# A Minibinder Against a Bacterial Pyrophosphokinase

The starting design was a 69-residue minibinder that rested its first and third helices, and part of a loop, against bacterial 2-amino-4-hydroxy-6-hydroxymethyldihydropteridine pyrophosphokinase, an enzyme of folate synthesis.

Target sequence: MKHEKVIAAVAIGSNLSQPYYNLLTAENHLLALRESTNFRFSPIYKTAPIDSTGAPDYLNAVVVFETSLTPVVLLTELLSIETLNGRKRSFVNAPRTLDLDLLLYGDKIISTENLIVPHPRFHKRFFVLTPLNDLLPETQHPLLKASINELEQRLQTLYEKEKYISHFDQTFRSVSTNIH

Starting binder: PLSEARIARLVARYGRWDRYGGPPPGNVPADFSEAVFRRRLAEARTPEEIFEVMDQWFDYLAQKRREQR

Modelled complex:
Amino acid sequence: MKHEKVIAAVAIGSNLSQPYYNLLTAENHLLALRESTNFRFSPIYKTAPIDSTGAPDYLNAVVVFETSLTPVVLLTELLSIETLNGRKRSFVNAPRTLDLDLLLYGDKIISTENLIVPHPRFHKRFFVLTPLNDLLPETQHPLLKASINELEQRLQTLYEKEKYISHFDQTFRSVSTNIH
Amino acid sequence: PLSEARIARLVARYGRWDRYGGPPPGNVPADFSEAVFRRRLAEARTPEEIFEVMDQWFDYLAQKRREQR
Repeated sequence: MKHEKVIAAVAIGSNLSQPYYNLLTAENHLLALRESTNFRFSPIYKTAPIDSTGAPDYLNAVVVFETSLTPVVLLTELLSIETLNGRKRSFVNAPRTLDLDLLLYGDKIISTENLIVPHPRFHKRFFVLTPLNDLLPETQHPLLKASINELEQRLQTLYEKEKYISHFDQTFRSVSTNIH
Repeated sequence: PLSEARIARLVARYGRWDRYGGPPPGNVPADFSEAVFRRRLAEARTPEEIFEVMDQWFDYLAQKRREQR
């Protein structure tokens, strides 16, 4: 029996070891995910870390795609992509160079040993909510019962978005394929 | 009844955003602590309860980091 396709949303982040190239490498690996189609990548954003003590800015984005991978298998694939990127560093306690976080898996509410979906924090973070709103503004959060656009509007009533994120001046390669 | 091992895995997976820039945390109860978090997470029975406890935990961590500045 074939698994039903759902729309999954994944957050992408990097702040170390050439973060833009880490995002491009992640793009290549994500596009190669089996049983997955119709990929859409958001604009890339710069995000200041909470600790201003010399940490570099993050680059953040979101990808959405259709998949028939189960949630557990999808999580495993995302972890493999992170691990492959981390292998470029070979010392103990090396900081992580790529973060991939599952945000949404269709309208499902998932609580397994290793996975909570919807991601419990994305509704309070501009660095995820803004790029997700670029791609899925009308999608309803299955627990909070509000659209992604409504969630961003609510957060903007309390905080100035421009203090937390800004646009990055380069894009994913798949986004720029319409040039020429 | 979440095990200690499962709690540790969830904290590790969902705690990596605690260093990202973001809005100030919401209203965190004055008596909230890691011990309270672990107890409430172990007692949680529904995905909604787990979602709420994890969300509150990360507000608490964000508040603690701001207080150290």

From helix 1, binder Trp17 reached target Phe122, Phe127 and Val128, while binder Arg16 paired with target Glu82, Asp99 and Asp101. Helix 3 presented nonpolar groups near target Pro120 and acidic groups to target Arg121 and Lys124.

All structures and binding outcomes here are computed predictions, not measurements. Each candidate carried one substitution and was compared with the parent sequence, the best design up to that point.

## The tail and helix 3

The first candidate carried Arg69→Lys, at a terminal residue that lay against target Asp51. With lysine introduced, predicted affinity held steady. Lys69 made no lasting contact, suggesting that the original one contributed little. The parent kept arginine.

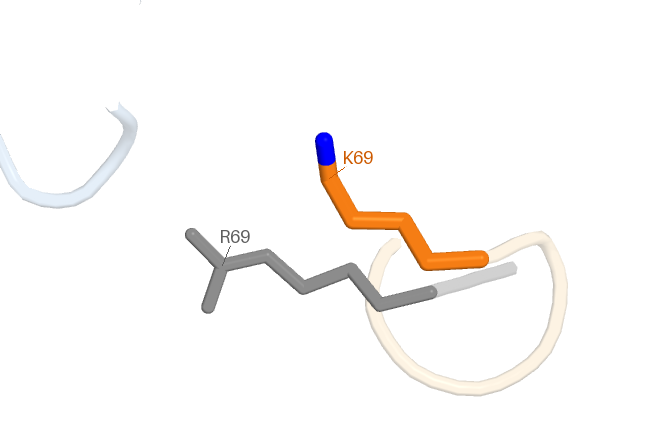
Arg69→Lys is shown with the old binder overlaid on the new pose, the old side chain gray and the new orange; target residues, blue in other close-ups, are too distant to appear. Throughout, dashed lines are the polar contacts of just the one model drawn; the text goes by what most predictions agree on, which may be fewer bonds.

Asp55→Tyr replaced a residue that formed salt bridges with target Arg121 and Lys124 and a hydrogen bond with target His123. Modelled binding afterward was about the same, and aspartate stayed. The tyrosine leaned on target His123 and Lys124, so ring packing may have offset the lost polar bonds.

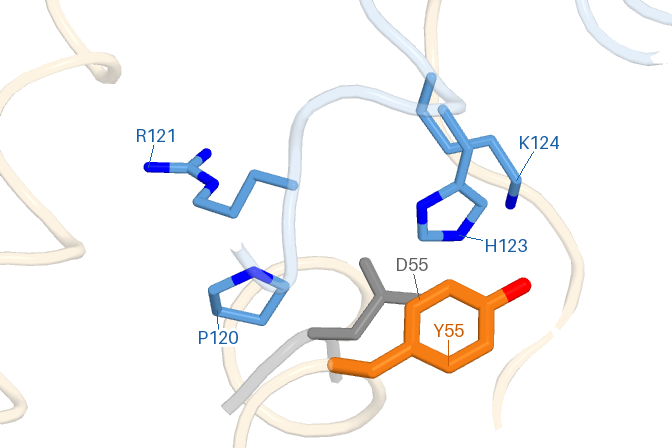
Asp55→Tyr is shown with target Pro120, Arg121, His123 and Lys124.

## Helix 1 and the adjoining loop

Binder Tyr14 hydrogen-bonded to the backbone of target Ile116 and nestled against that residue, His119 and Pro120. The prediction for Tyr14→Asn was a probable impairment, and it was set aside. Asparagine only grazed target Arg121, and binder Arg13 took over some of binder Arg16's contacts. The small amide apparently could not span the space the ring had filled.

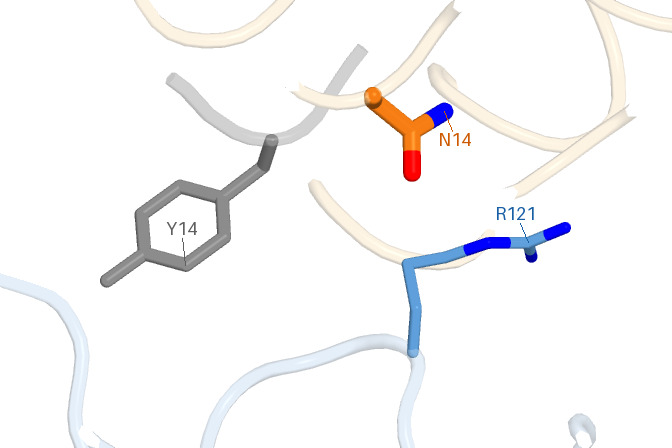
Tyr14→Asn is shown near target Arg121, with the old binder overlaid on the new pose.

Tyr20→Arg altered a loop residue that touched target Tyr58 and Phe127 and hydrogen-bonded to target Asp99. Computed binding improved, and this candidate became the parent sequence. Arginine kept the aromatic neighbours and formed a salt bridge with Asp99, although binder Arg19 lost a backbone hydrogen bond to target Ile50. A long, positive side chain plausibly suited a site with both aromatic and acidic groups.

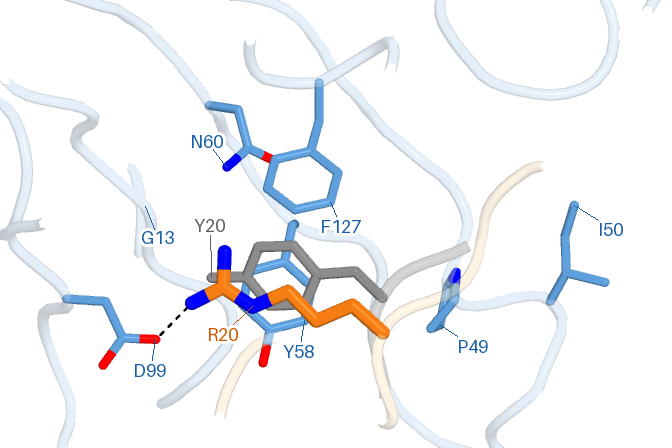
Tyr20→Arg is shown with target Tyr58, Asn60, Asp99 and Phe127.

## Along the target's strands

Pro47→Asp changed a helix 3 residue resting on target Ile109 and Ser111. The predicted effect was reduced binding, so proline remained. Aspartate touched the same residues, but nearby binder Ile50 and Phe51 lost contact with target Ile116 and Pro118, respectively. Proline's rigidity may have helped seat the helix, and a charge probably fitted poorly beside isoleucine.

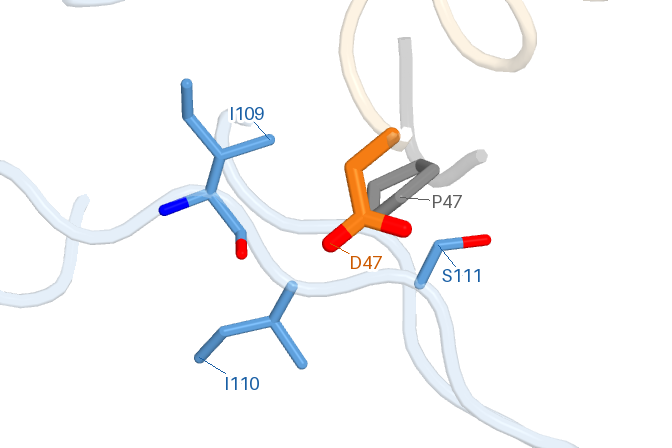
Pro47→Asp is shown with target Ile109, Ile110 and Ser111.

Tyr14→Ile exchanged the ring lying against target Ile116, His119 and Pro120 for a branched hydrocarbon. With isoleucine introduced, expected affinity fell, and tyrosine was retained. Ile14 reached only target Pro120. Together with the asparagine result, this suggested that the position needed tyrosine's reach, ring or hydroxyl, beyond simple polarity or hydrophobicity.

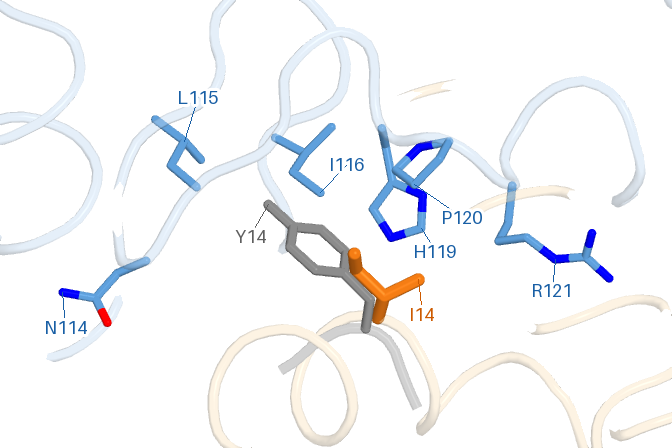
Tyr14→Ile is shown with target Ile116, His119 and Pro120.

## The binder's loop

Arg20→Phe replaced the arginine that met target Tyr58, Phe127 and Asp99. Predicted binding afterward was weaker, and the parent stood. Phenylalanine preserved the aromatic contacts but offered Asp99 no partner, implying that a polar tip mattered alongside packing.

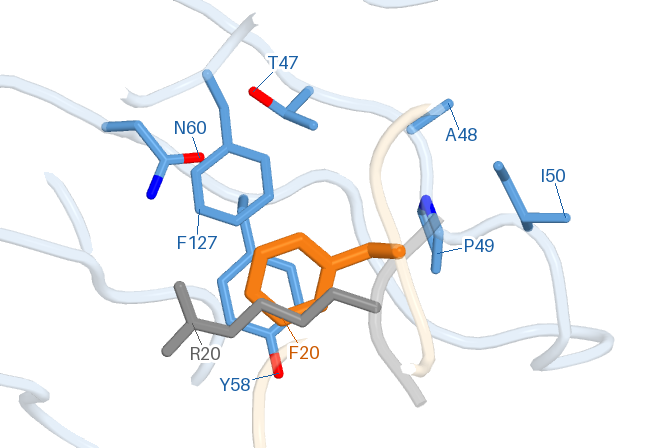
Arg20→Phe is shown with target Tyr58, Asn60 and Phe127.

Arg20→Ser put a short polar side chain among the same target residues. The modelled verdict was a large impairment, and arginine again stayed. Serine touched only target Phe127. Losing target Tyr58 as well as the salt bridge probably explained why the drop was steeper than with phenylalanine.

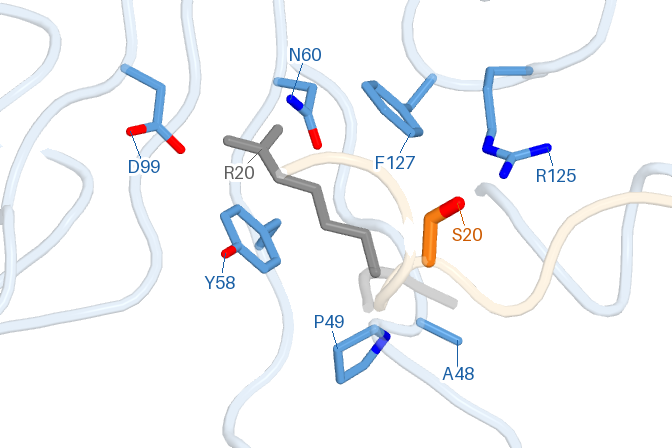
Arg20→Ser is shown with target Tyr58, Asp99 and Phe127.

## The contact faces of the helices

Phe51→Trp enlarged a helix 3 ring surrounded by target Pro118, Pro120, His123, His141 and Leu143. Predicted binding improved, and the substitution joined Arg20 in the parent sequence. Tryptophan kept those neighbours, reached target Ile116 and Leu144, and hydrogen-bonded to the Pro118 backbone. Its broader surface and ring NH likely supplied the gain, which came even though binder Arg20 lost its salt bridge.

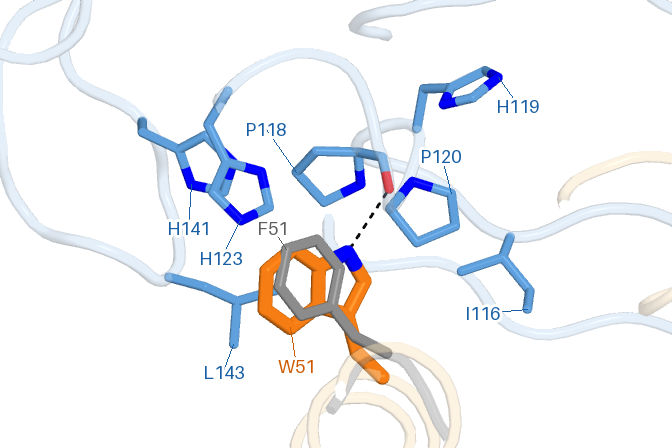
Phe51→Trp is shown with target Ile116, Pro118, Pro120, His123, His141 and Leu143.

Asp18→Tyr replaced a helix 1 carboxylate that paired with target Arg121 and Arg125. The prediction was greatly reduced binding, and the candidate was dropped. Tyrosine found no stable partner, and binder Pro23 lost its backbone hydrogen bond to Arg125. Aspartate had probably both balanced these positive charges and helped position them.

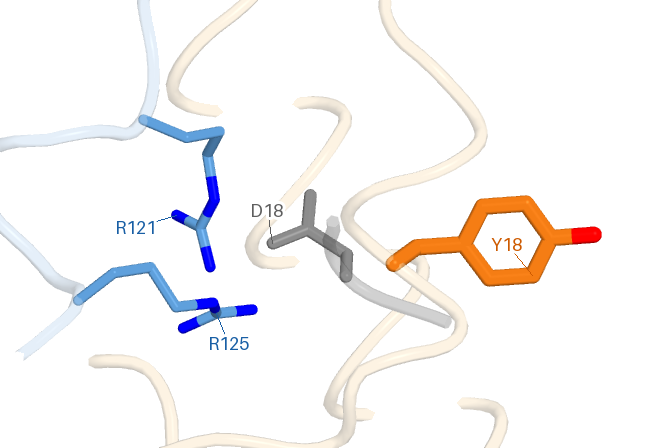
Asp18→Tyr is shown with target Arg121 and Arg125.

Binder Glu48 lay against target Ile109 and Leu143. With Glu48→Phe introduced, computed affinity fell, so glutamate was kept. Phenylalanine touched only Leu143, while binder Arg20 traded a hydrogen bond to target Asn60 for the Asp99 salt bridge. The ring may have fitted poorly despite its nonpolar neighbours, but the contacts did not clearly explain the loss.

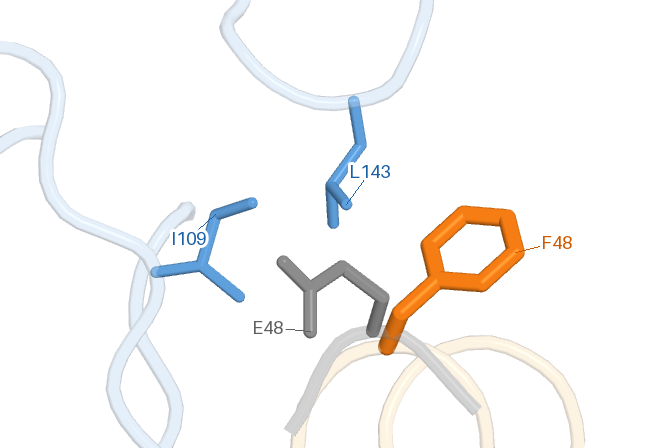
Glu48→Phe is shown with target Ile109 and Leu143.

Trp17→Phe shrank a ring that hydrogen-bonded to target Asp101 and sat among target Ala11, His119, Arg121, Phe122, Phe127 and Val128. Modelled binding afterward was much the same, leaving the parent unchanged. Phenylalanine gave up Ala11 and that hydrogen bond but preserved the other packing, which apparently sufficed.

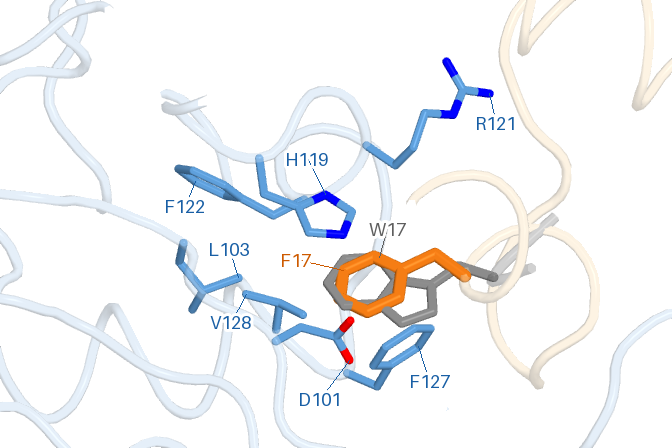
Trp17→Phe is shown with target Asp101, Leu103, Phe122, Phe127 and Val128.

Binder Arg6, early in helix 1, hydrogen-bonded to target Ser111 and the Thr112 backbone and touched target Glu113. The prediction for Arg6→Ala was a probable improvement, and it was carried forward. Alanine kept only the Glu113 contact, while binder Leu10 gained target Leu115 and binder Glu52 gained target Leu143. A small, helix-favoring residue may have let the binder settle more comfortably, though the cause remained uncertain.

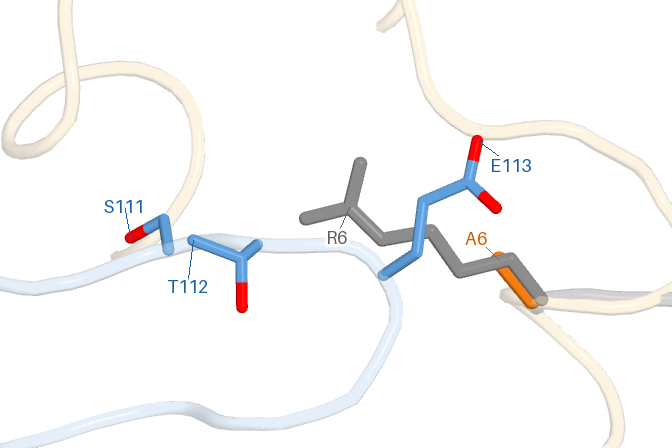
Arg6→Ala is shown with target Ser111, Thr112 and Glu113.

Trp51→Tyr altered the ring that bonded to the backbone of target Pro118 and contacted target Ile116, Pro120, His123, His141 and Leu143. Expected binding deteriorated, and tryptophan stayed. Tyrosine retained the nonpolar neighbours but lost the histidines and that bond. Like phenylalanine, it seemed unable to match the indole's combination of breadth and a well-placed donor.

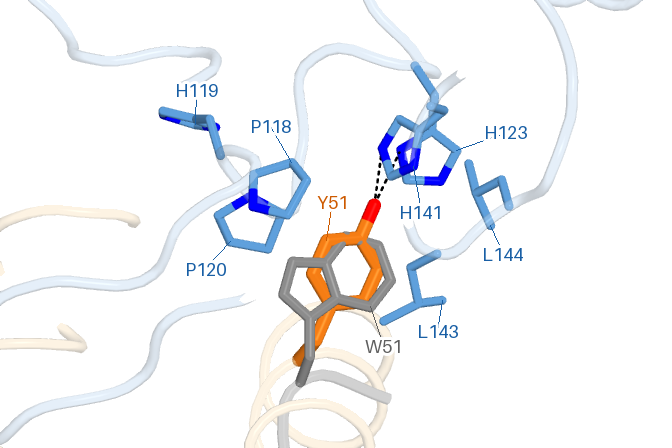
Trp51→Tyr is shown with target Pro118, Pro120, His123, His141 and Leu143.

Trp17→Phe recurred in the parent carrying Ala6, where tryptophan still bonded to target Asp101 beside Phe122 and Phe127. No appreciable effect on binding was predicted, and tryptophan remained. Phenylalanine again preserved most of the packing, and binder Arg20 gained salt bridges to target Asp99 and Asp101, perhaps compensating for lost hydrogen bonds.

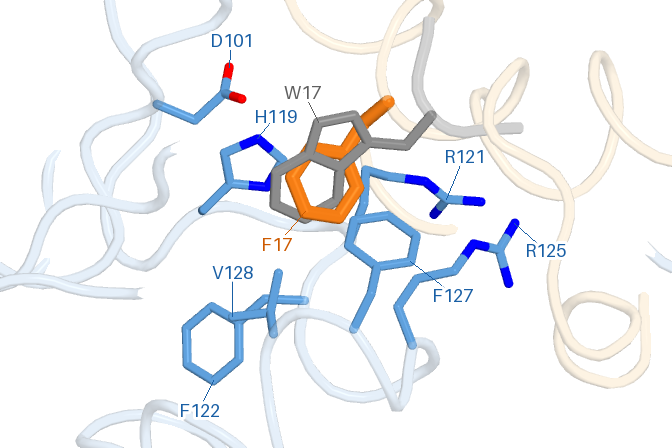
Trp17→Phe is shown with target Asp101, Phe122, Arg125 and Phe127.

## Where loop meets loop

Binder Gly21 only brushed target Ala48 through Asp51 and Arg125. With Gly21→Ile introduced, predicted affinity held steady, and glycine was kept. Isoleucine lay against target Ala48, Pro49 and Ile50, but binder Pro24 lost its backbone hydrogen bond to target Tyr159. The gain and loss may have cancelled.

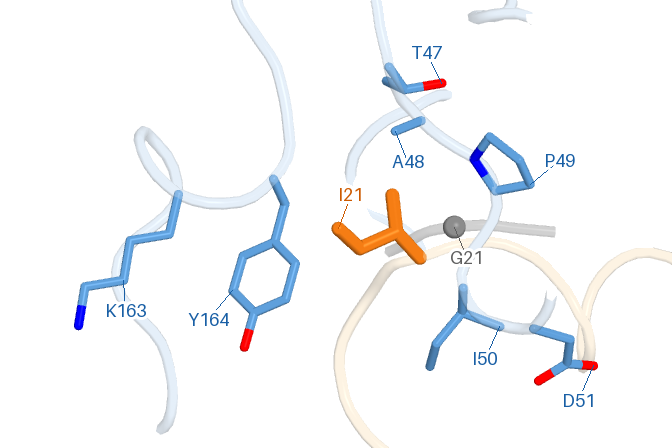
Gly21→Ile is shown with target Ala48, Pro49, Ile50 and Asp51.

## The whole interface

The best design combined Arg6→Ala + Tyr20→Arg + Phe51→Trp. It was predicted to bind far better than the starting design, and its interface was modelled with confidence.

Final binder: PLSEAAIARLVARYGRWDRRGGPPPGNVPADFSEAVFRRRLAEARTPEEIWEVMDQWFDYLAQKRREQR

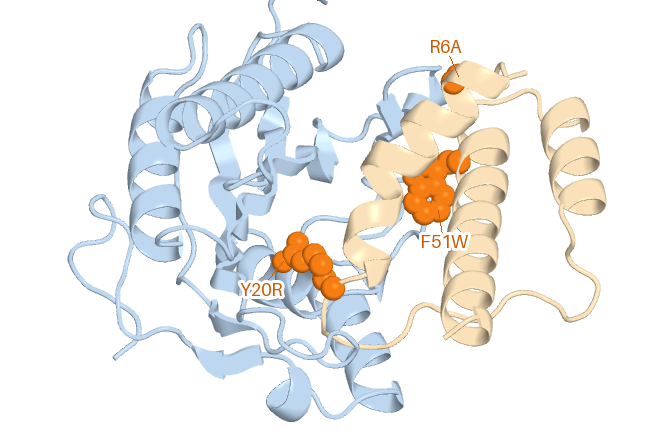
The final complex is shown with the target pale blue, the binder pale orange, and the side chains from Arg6→Ala + Tyr20→Arg + Phe51→Trp as orange spheres.

Against this target, the predictions favored aromatic residues that both packed and hydrogen-bonded to the target's backbone: binder Tyr14 and Trp51. They also favored an acid at binder position 18, facing target Arg121 and Arg125, and a long side chain with a polar tip at position 20, where arginine did best. Alanine was preferred to arginine at binder position 6, while position 17 accepted either tryptophan or phenylalanine. Binder Arg16 and Asp59 supplied further salt bridges but were never varied.

The predictions disfavored smaller side chains at binder positions 14 and 51, serine or phenylalanine at 20, aspartate in place of Pro47, and aromatic replacements for Asp18 or Glu48. The substitutions at positions 21, 55 and 69 made little computed difference.